# Side-chain swaps in a minibinder against a Fabales bZIP helix

The binder covered a long strip of helical surface on a bZIP domain-containing protein from Fabales. Leucines and isoleucines recurred along this strip, interspersed with asparagines and bordered by charged side chains. The binder, a 70-residue miniprotein, laid two helices against it. All structures and binding outcomes described here were computational predictions, and none came from an assay.

Target sequence: MCSFSSEQSSPYDDLPLVHPPWPSKRQPQHLRFSLHKRRRAQLQEARRRKRMIILKTEIKMRNLKLYMENQSIIEENEKLRKQAVLLHKENEALLFQLQKKLSEQNNSKTNQIAVS

Starting binder: MSEEEIKELRRMLRKVEAQMAQVAENLLEVERALARGADPEETLRKLKALERLMRRKFAEFSRIAERLRA

Computed backbone of the complex, before any changes:
Amino acid sequence: MCSFSSEQSSPYDDLPLVHPPWPSKRQPQHLRFSLHKRRRAQLQEARRRKRMIILKTEIKMRNLKLYMENQSIIEENEKLRKQAVLLHKENEALLFQLQKKLSEQNNSKTNQIAVS
Amino acid sequence: MSEEEIKELRRMLRKVEAQMAQVAENLLEVERALARGADPEETLRKLKALERLMRRKFAEFSRIAERLRA
Repeated sequence: MCSFSSEQSSPYDDLPLVHPPWPSKRQPQHLRFSLHKRRRAQLQEARRRKRMIILKTEIKMRNLKLYMENQSIIEENEKLRKQAVLLHKENEALLFQLQKKLSEQNNSKTNQIAVS
Repeated sequence: MSEEEIKELRRMLRKVEAQMAQVAENLLEVERALARGADPEETLRKLKALERLMRRKFAEFSRIAERLRA
């Protein structure tokens, strides 16, 4: 039979079976209490493990969502950086044009003075 | 276009260029911070703020360029 029947040293285990079925319902109270306590502890551990799995899954899903959002933003920022480089080149071209206009104006002033 | 207006446009373009260079540096730093494990939600907010600032500088440059062509 089941259990850790470690202390079963009865010499007369061949006792005749008494067929009334109602004695089998007389399990000792402390045995039933011990089985209920063990079952309750198993259920509590299973619920704790299930909660742990759910929490880990939620954290993984949140991290994946944030990672995908950051990748999308990184791609947009790469486009912005390329546009910034282009704007920088156009800005330098306009600055060079303005410098030339300023130099041409000064040369025109110098020519007007020298003509006299 | 007068010499004073040319100098004013030059000053405005240098300011936009300096501000855009700073935006580019900040974009690189935000990406480095993300790679080092910075909080993704805070990083996203910083990136969106820099994007808005950059759009304003593009608009400012366009207005300066229009004044130069007129």

Each round applied one or two swaps to the parent, meaning the best design up to that point. Swaps always refer to binder positions.

## The middle of the target strip and its flanks

Round 1 combined E3D and M20E, and the predicted binding affinity of this variant declined. In the parent's first helix, Glu3 lay against target Leu102 and formed a salt bridge with target Lys109, while Met20 covered target Ala84 and Leu87. The variant could not be placed reliably on the target, so its contacts were unknown. Aspartate may have been too short to reach the lysine, and glutamate would put a charge against a nonpolar patch, but the two effects were not separated.

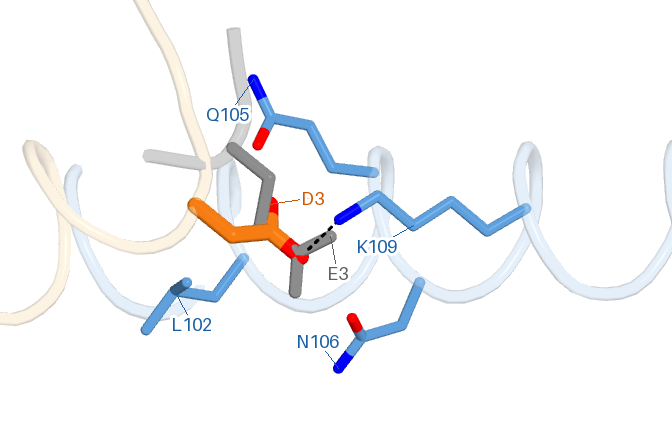
The E3D swap beside target Leu102, Gln105, Asn106 and Lys109, with the old side chain in gray, the new one in orange and target residues in blue. Here and below, any dashes link polar atoms that lie close in one sampled model; the text counts only contacts that most of the models share.

Round 2 made L27P, and the computed call was worse. Binder Leu27, within helix 1, had rested against target Asn77 and Arg81. Proline lacks the backbone amide hydrogen that a helix needs, so the swap probably distorted the helix as well as removing the leucine's contacts. No dependable model of the complex emerged to confirm this.

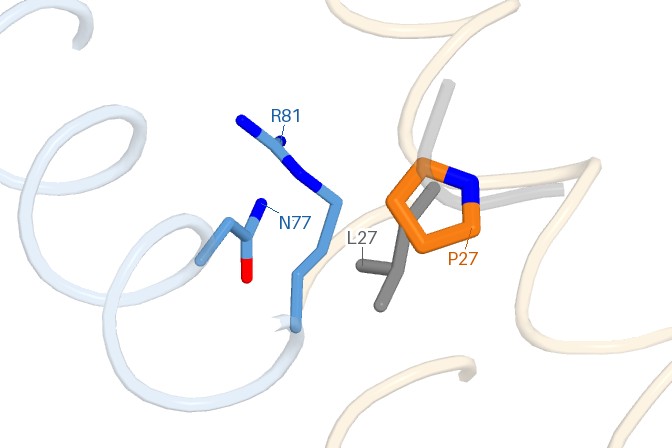
L27P laid onto the parent's pose, with target Asn77 and Arg81.

In round 3, E17T with P40T yielded a binder predicted to grip the target less firmly than the parent. Binder Glu17 had lain against target His88 and hydrogen-bonded to it, although it also sat near the like charge of target Glu92. Binder Pro40, at the start of helix 2, had only grazed target Leu66 and Asn70. Losing the histidine bond, or placing a β-branched threonine in helix 1, may have outweighed any relief of repulsion. The variant's position was uncertain, however, and P40T could have contributed.

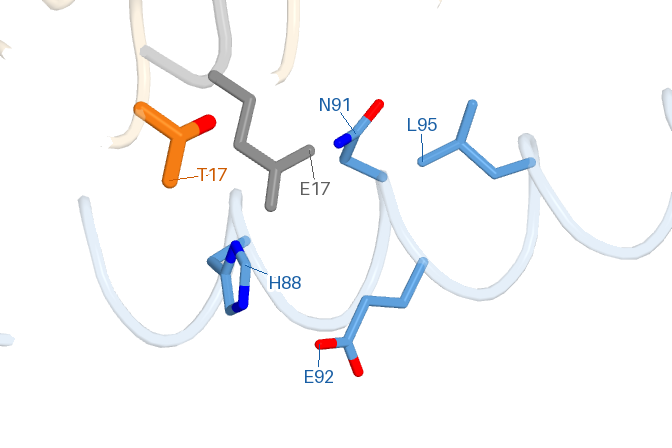
E17T with target His88, Asn91, Glu92 and Leu95.

For the E31R variant of round 4, the predicted affinity fell. Binder Glu31 had formed a salt bridge from helix 1 to target Arg81. The new arrangement was unresolved, but reversing the charge would be expected to turn that attraction into repulsion between two arginines.

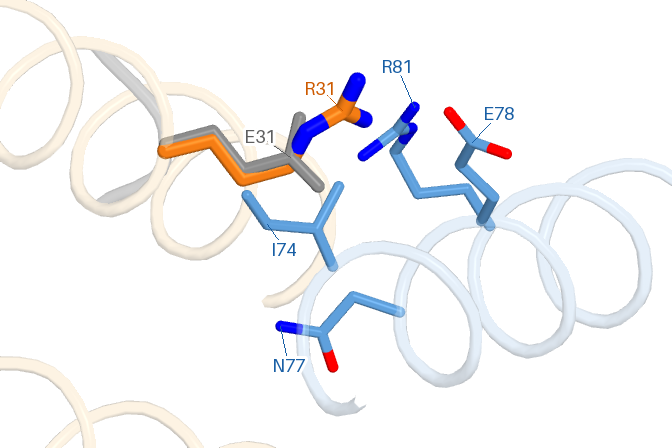
E31R superimposed on the parent's pose, with target Ile74, Asn77, Glu78 and Arg81.

Round 5 paired V16Q with F58L, and the prediction came out worse. Binder Val16 had no lasting contact with the target, whereas binder Phe58, on helix 2, lay over target Gln83 and Leu87. Leucine may have filled that space less completely than the aromatic ring, or glutamine may have disturbed the binder's own fold. With both swaps made together and no trustworthy placement, the cause remained open.

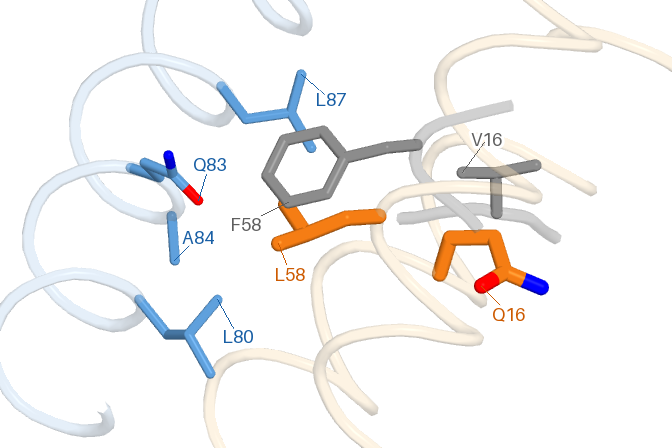
F58L and V16Q with target Leu80, Gln83, Ala84 and Leu87.

## The two ends of helix 1

In round 6, I6V with P40N gave a binder expected to hold the target less firmly than the parent. Binder Ile6 had nestled against target Leu98 and Leu102, and valine, one carbon smaller, may have fallen short of them. Binder Pro40 made little contact, but proline often suits the first turn of a helix, so its loss could also have mattered. The variant's contacts could not be established.

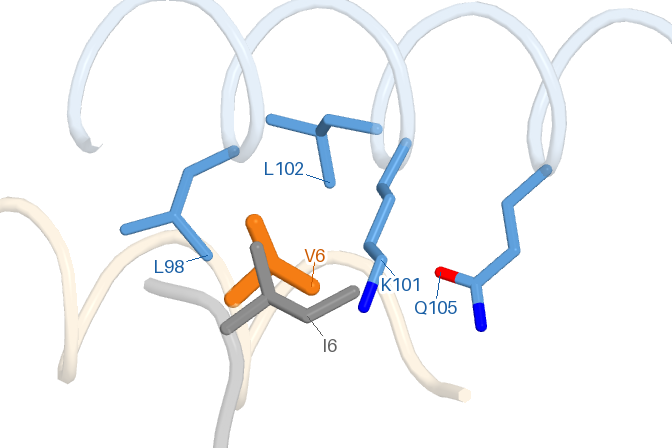
I6V laid onto the parent's pose, with target Leu98, Lys101, Leu102 and Gln105.

For E31S in round 7, the modelled affinity declined, and no clear binding arrangement emerged. Serine is small and neutral, so it could neither repel target Arg81 nor form a salt bridge with it. Taken with E31R, this suggested that the binder's glutamate contributed in its own right, and that simply avoiding a positive charge here was not enough.

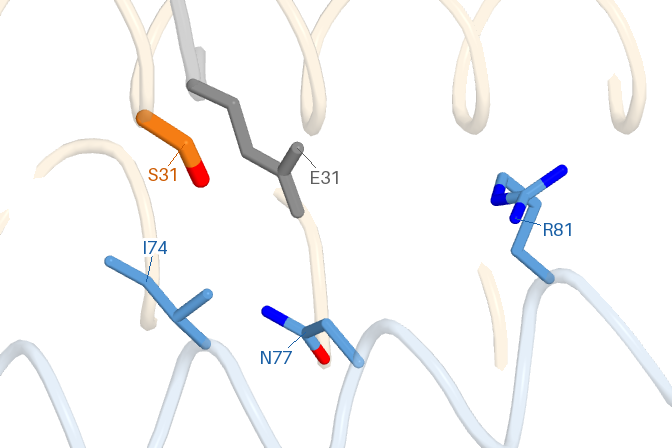
E31S with target Ile74, Asn77 and Arg81.

Round 8 made K7L, and the computed call was no real difference. Binder Lys7 had leaned on target Leu102, and leucine did the same, which suggested that the lysine's hydrocarbon stem was already adequate. Elsewhere, binder Leu9, Leu27 and Leu34 gained contacts with target Leu98, Leu80 and Ile73, respectively, while binder Arg10 lost its contact with target Leu95. The swap was not carried forward.

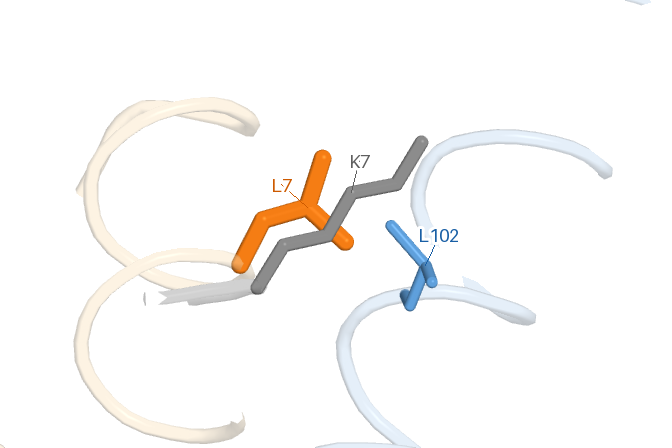
K7L beside target Leu102.

In round 9, L9W yielded a binder with a weaker predicted grip than the parent. Binder Leu9 had only brushed target Leu98, so lost contact did little to explain the result. The bulky indole may have crowded the edge of the interface or the binder's other helix, although the model was too uncertain to show either.

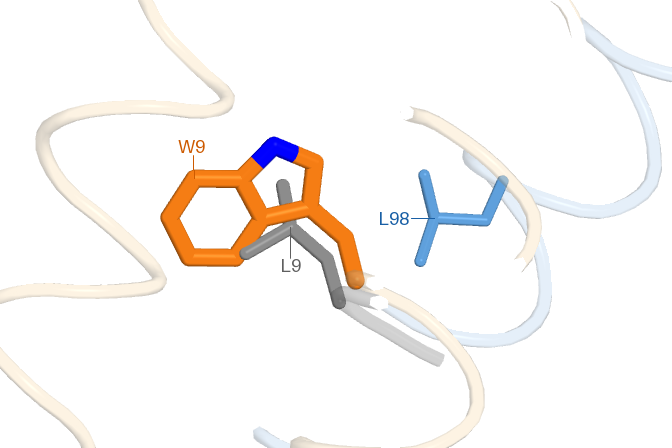
L9W beside target Leu98.

## Interface leucines on both helices

For the variant carrying L27N and L47W in round 10, the predicted affinity dropped. The two binder leucines had met target Asn77 from different helices, with Leu27 also reaching target Arg81 and Leu47 reaching target Ile73. Asparagine offers less nonpolar surface and is less suited to a helix, while tryptophan may have been too large for the shared space. The variant had no reliable placement, and either swap could have been responsible.

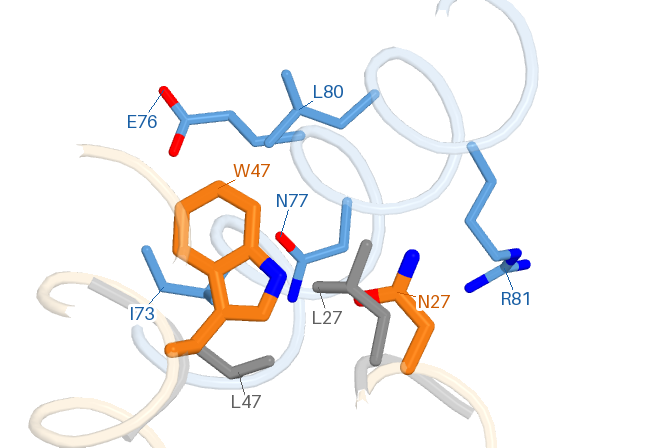
L47W and L27N overlaid on the parent's pose, with target Ile73, Glu76, Asn77, Leu80 and Arg81.

Round 11 combined L34Q with L68K, and the prediction was worse. Binder Leu34 had contacted target Asn70 and Ile74, and binder Leu68, near the end of helix 2, had contacted target Leu94 and Leu98. The swaps thus introduced polar or charged groups opposite nonpolar side chains at both ends of the strip. That mismatch was a plausible cause, but the new contacts were undetermined and neither swap was tested alone.

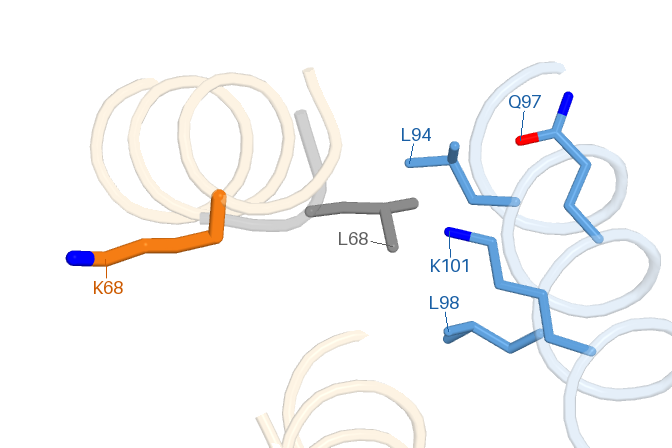
L68K laid onto the parent's pose, with target Leu94, Gln97, Leu98 and Lys101.

In round 12, L47V produced a binder predicted to hold on less firmly than the parent. Valine is nonpolar but shorter than leucine and less favorable in a helix, so it may have failed to reach target Ile73 and Asn77. The complex was too poorly defined to check this. Together with the tryptophan variant, which carried a second swap, the result hinted that binder position 47 needed a particular shape as well as hydrophobicity.

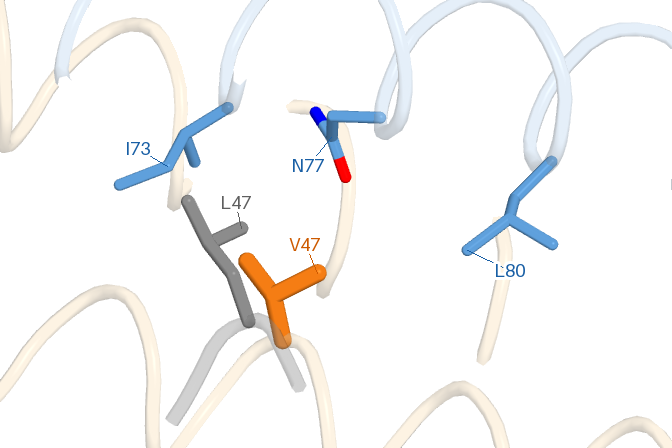
L47V with target Ile73, Asn77 and Leu80.

For the L13I variant of round 13, the computed affinity declined. Binder Leu13 had fitted among target Asn91, Leu94 and Leu95, with a backbone hydrogen bond to the asparagine. Isoleucine has the same volume but branches closer to the backbone, which may have spoiled a close fit. No convincing bound structure was obtained, and the starting design remained the parent.

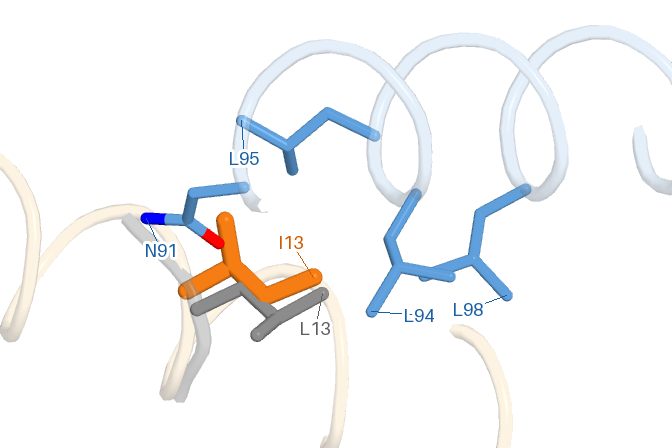
L13I superimposed on the parent's pose, with target Asn91, Leu94, Leu95 and Leu98.

Round 14 made L68A, and the computed call was far better. Binder Leu68 had touched target Leu94 and Leu98, and alanine retained only the latter contact. The gains appeared on the other helix: binder Ile6 reached target Lys101, and binder Arg10 met target Leu98 and hydrogen-bonded to the backbone of target Leu95.

A reasonable inference was that leucine had been too bulky here, and that a small, helix-favoring residue let helix 1 settle against the target. The long lysine of round 11 would have offered no such relief. The L68A variant became the parent.

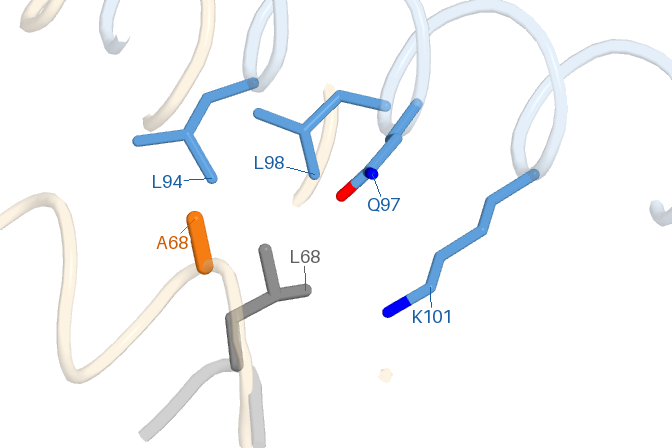
L68A with target Leu94, Gln97, Leu98 and Lys101.

## The contact face of helix 1

In round 15, R10M with L27M yielded a binder predicted to grip the target more firmly than the parent. Binder Arg10 had lain along target Leu95, Leu98 and Gln99, hydrogen-bonding to Gln99 and to the Leu95 backbone. Methionine gave up those bonds but kept the same neighbors. Binder Leu27 contacted only target Asn77 in this parent, whereas Met27 also reached target Arg81.

Elsewhere, binder Leu47 gained a backbone hydrogen bond to target Asn77, binder Glu51 met target Ile73, and binder Glu17 no longer sat close to target Glu92. A flexible, uncharged chain may have suited the leucine-rich patch at position 10 and extended the reach of position 27, but neither swap could be credited alone. Both were carried forward in the new parent.

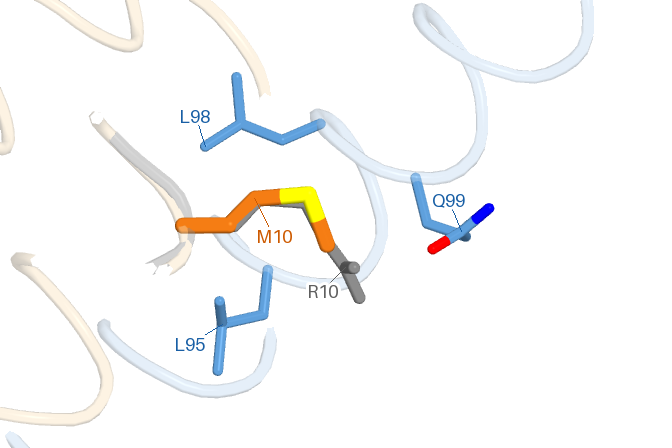
R10M with target Leu95, Leu98 and Gln99.

## The flank of helix 2 and the C terminus

For the R55W variant of round 16, the predicted affinity held steady. Binder Arg55 had formed a salt bridge with target Glu76 and rested on target Leu80. Tryptophan kept only the leucine contact, so the salt bridge appeared either to contribute little or to be offset by the ring's nonpolar surface. The parent was retained.

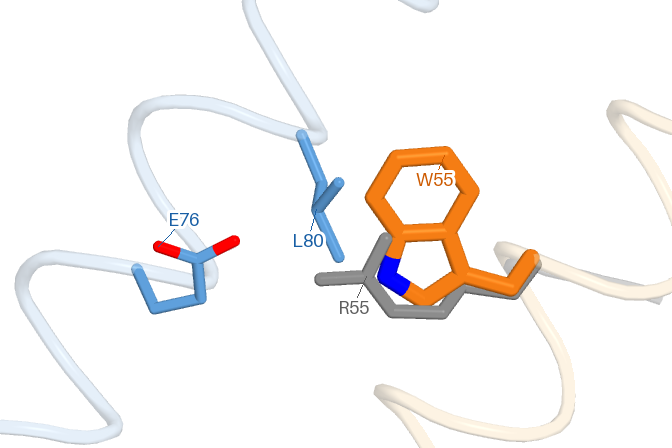
R55W with target Glu76 and Leu80.

Round 17 made A70R, and the prediction showed no clear difference. Ala70, the binder's terminal residue, lay beyond helix 2 and only skimmed target Lys101, as did the arginine that replaced it. A mobile chain end probably let the new positive charge avoid the lysine. The swap was not kept.

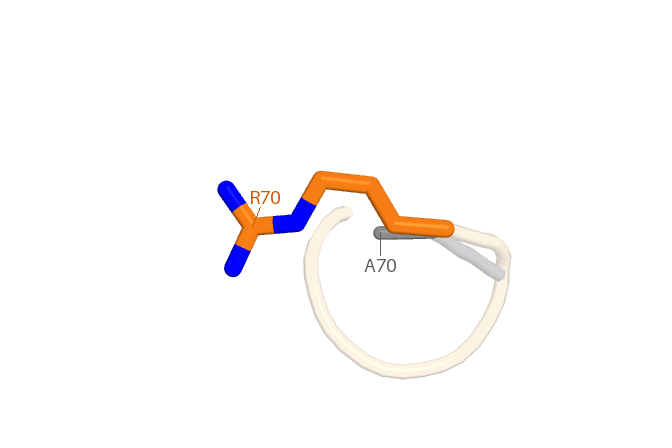
A70R, with no target residue near enough to be drawn.

In round 18, R55K with A70T gave a binder expected to grip about as firmly as the parent. Binder Lys55 stayed against target Leu80 but, despite its charge, did not preserve the salt bridge to target Glu76. Binder Thr70 made no persistent target contact. Since both replacements at position 55 lost the bridge without evident cost, it seemed dispensable. The parent was unchanged.

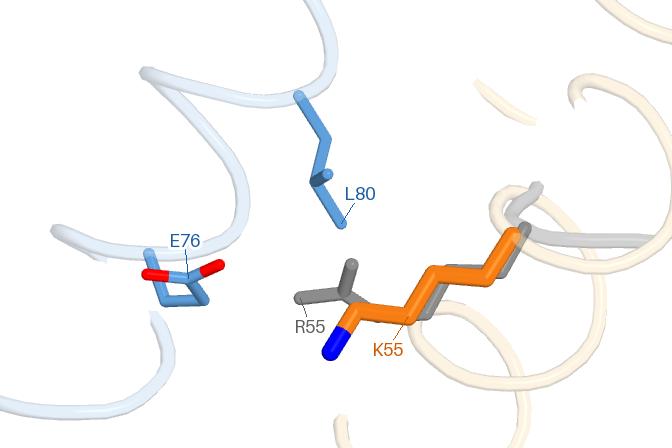
R55K with target Glu76 and Leu80.

## The whole interface

The best design carried R10M, L27M and L68A. Its predicted binding was far better than that of the starting design, and its interface was modelled with confidence.

Final binder: MSEEEIKELMRMLRKVEAQMAQVAENMLEVERALARGADPEETLRKLKALERLMRRKFAEFSRIAERARA

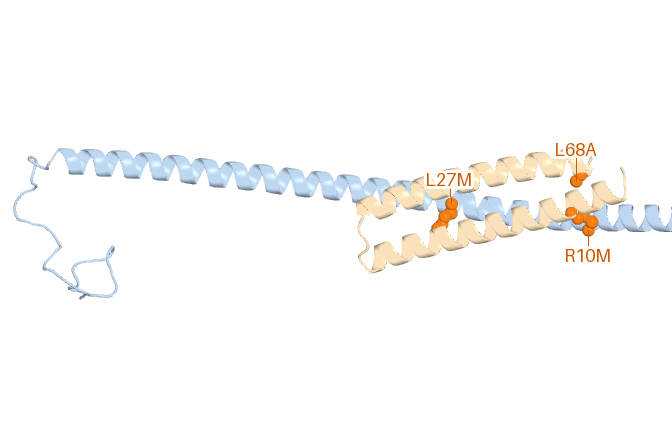
The final complex, with the target in pale blue, the binder in pale orange and the side chains that differ from the start as orange spheres.

The predictions favored nonpolar side chains closely matched in size and shape to the target's leucine-rich strip. Single swaps gave direct support for binder Leu13, facing target Asn91, Leu94 and Leu95, and for binder Leu47, near target Ile73 and Asn77. The largest gain came from a small alanine at binder position 68, opposite target Leu98. Methionines at binder positions 10 and 27 were favored as a pair. Binder Ile6, Met20, Leu34 and Phe58 also appeared worth keeping, although their evidence came only from double swaps.

Among polar contacts, the predictions most clearly favored binder Glu31 opposite target Arg81, with weaker support for binder Glu17 at target His88 and binder Glu3 at target Lys109. Binder positions 7, 55 and 70 tolerated the replacements tried. The predictions argued against proline within helix 1, β-branched residues at binder positions 13 and 47, added bulk at position 9, a large side chain at position 68 and loss of the negative charge at position 31. More tentatively, they also disfavored polar or charged groups in place of the nonpolar side chains covering the strip.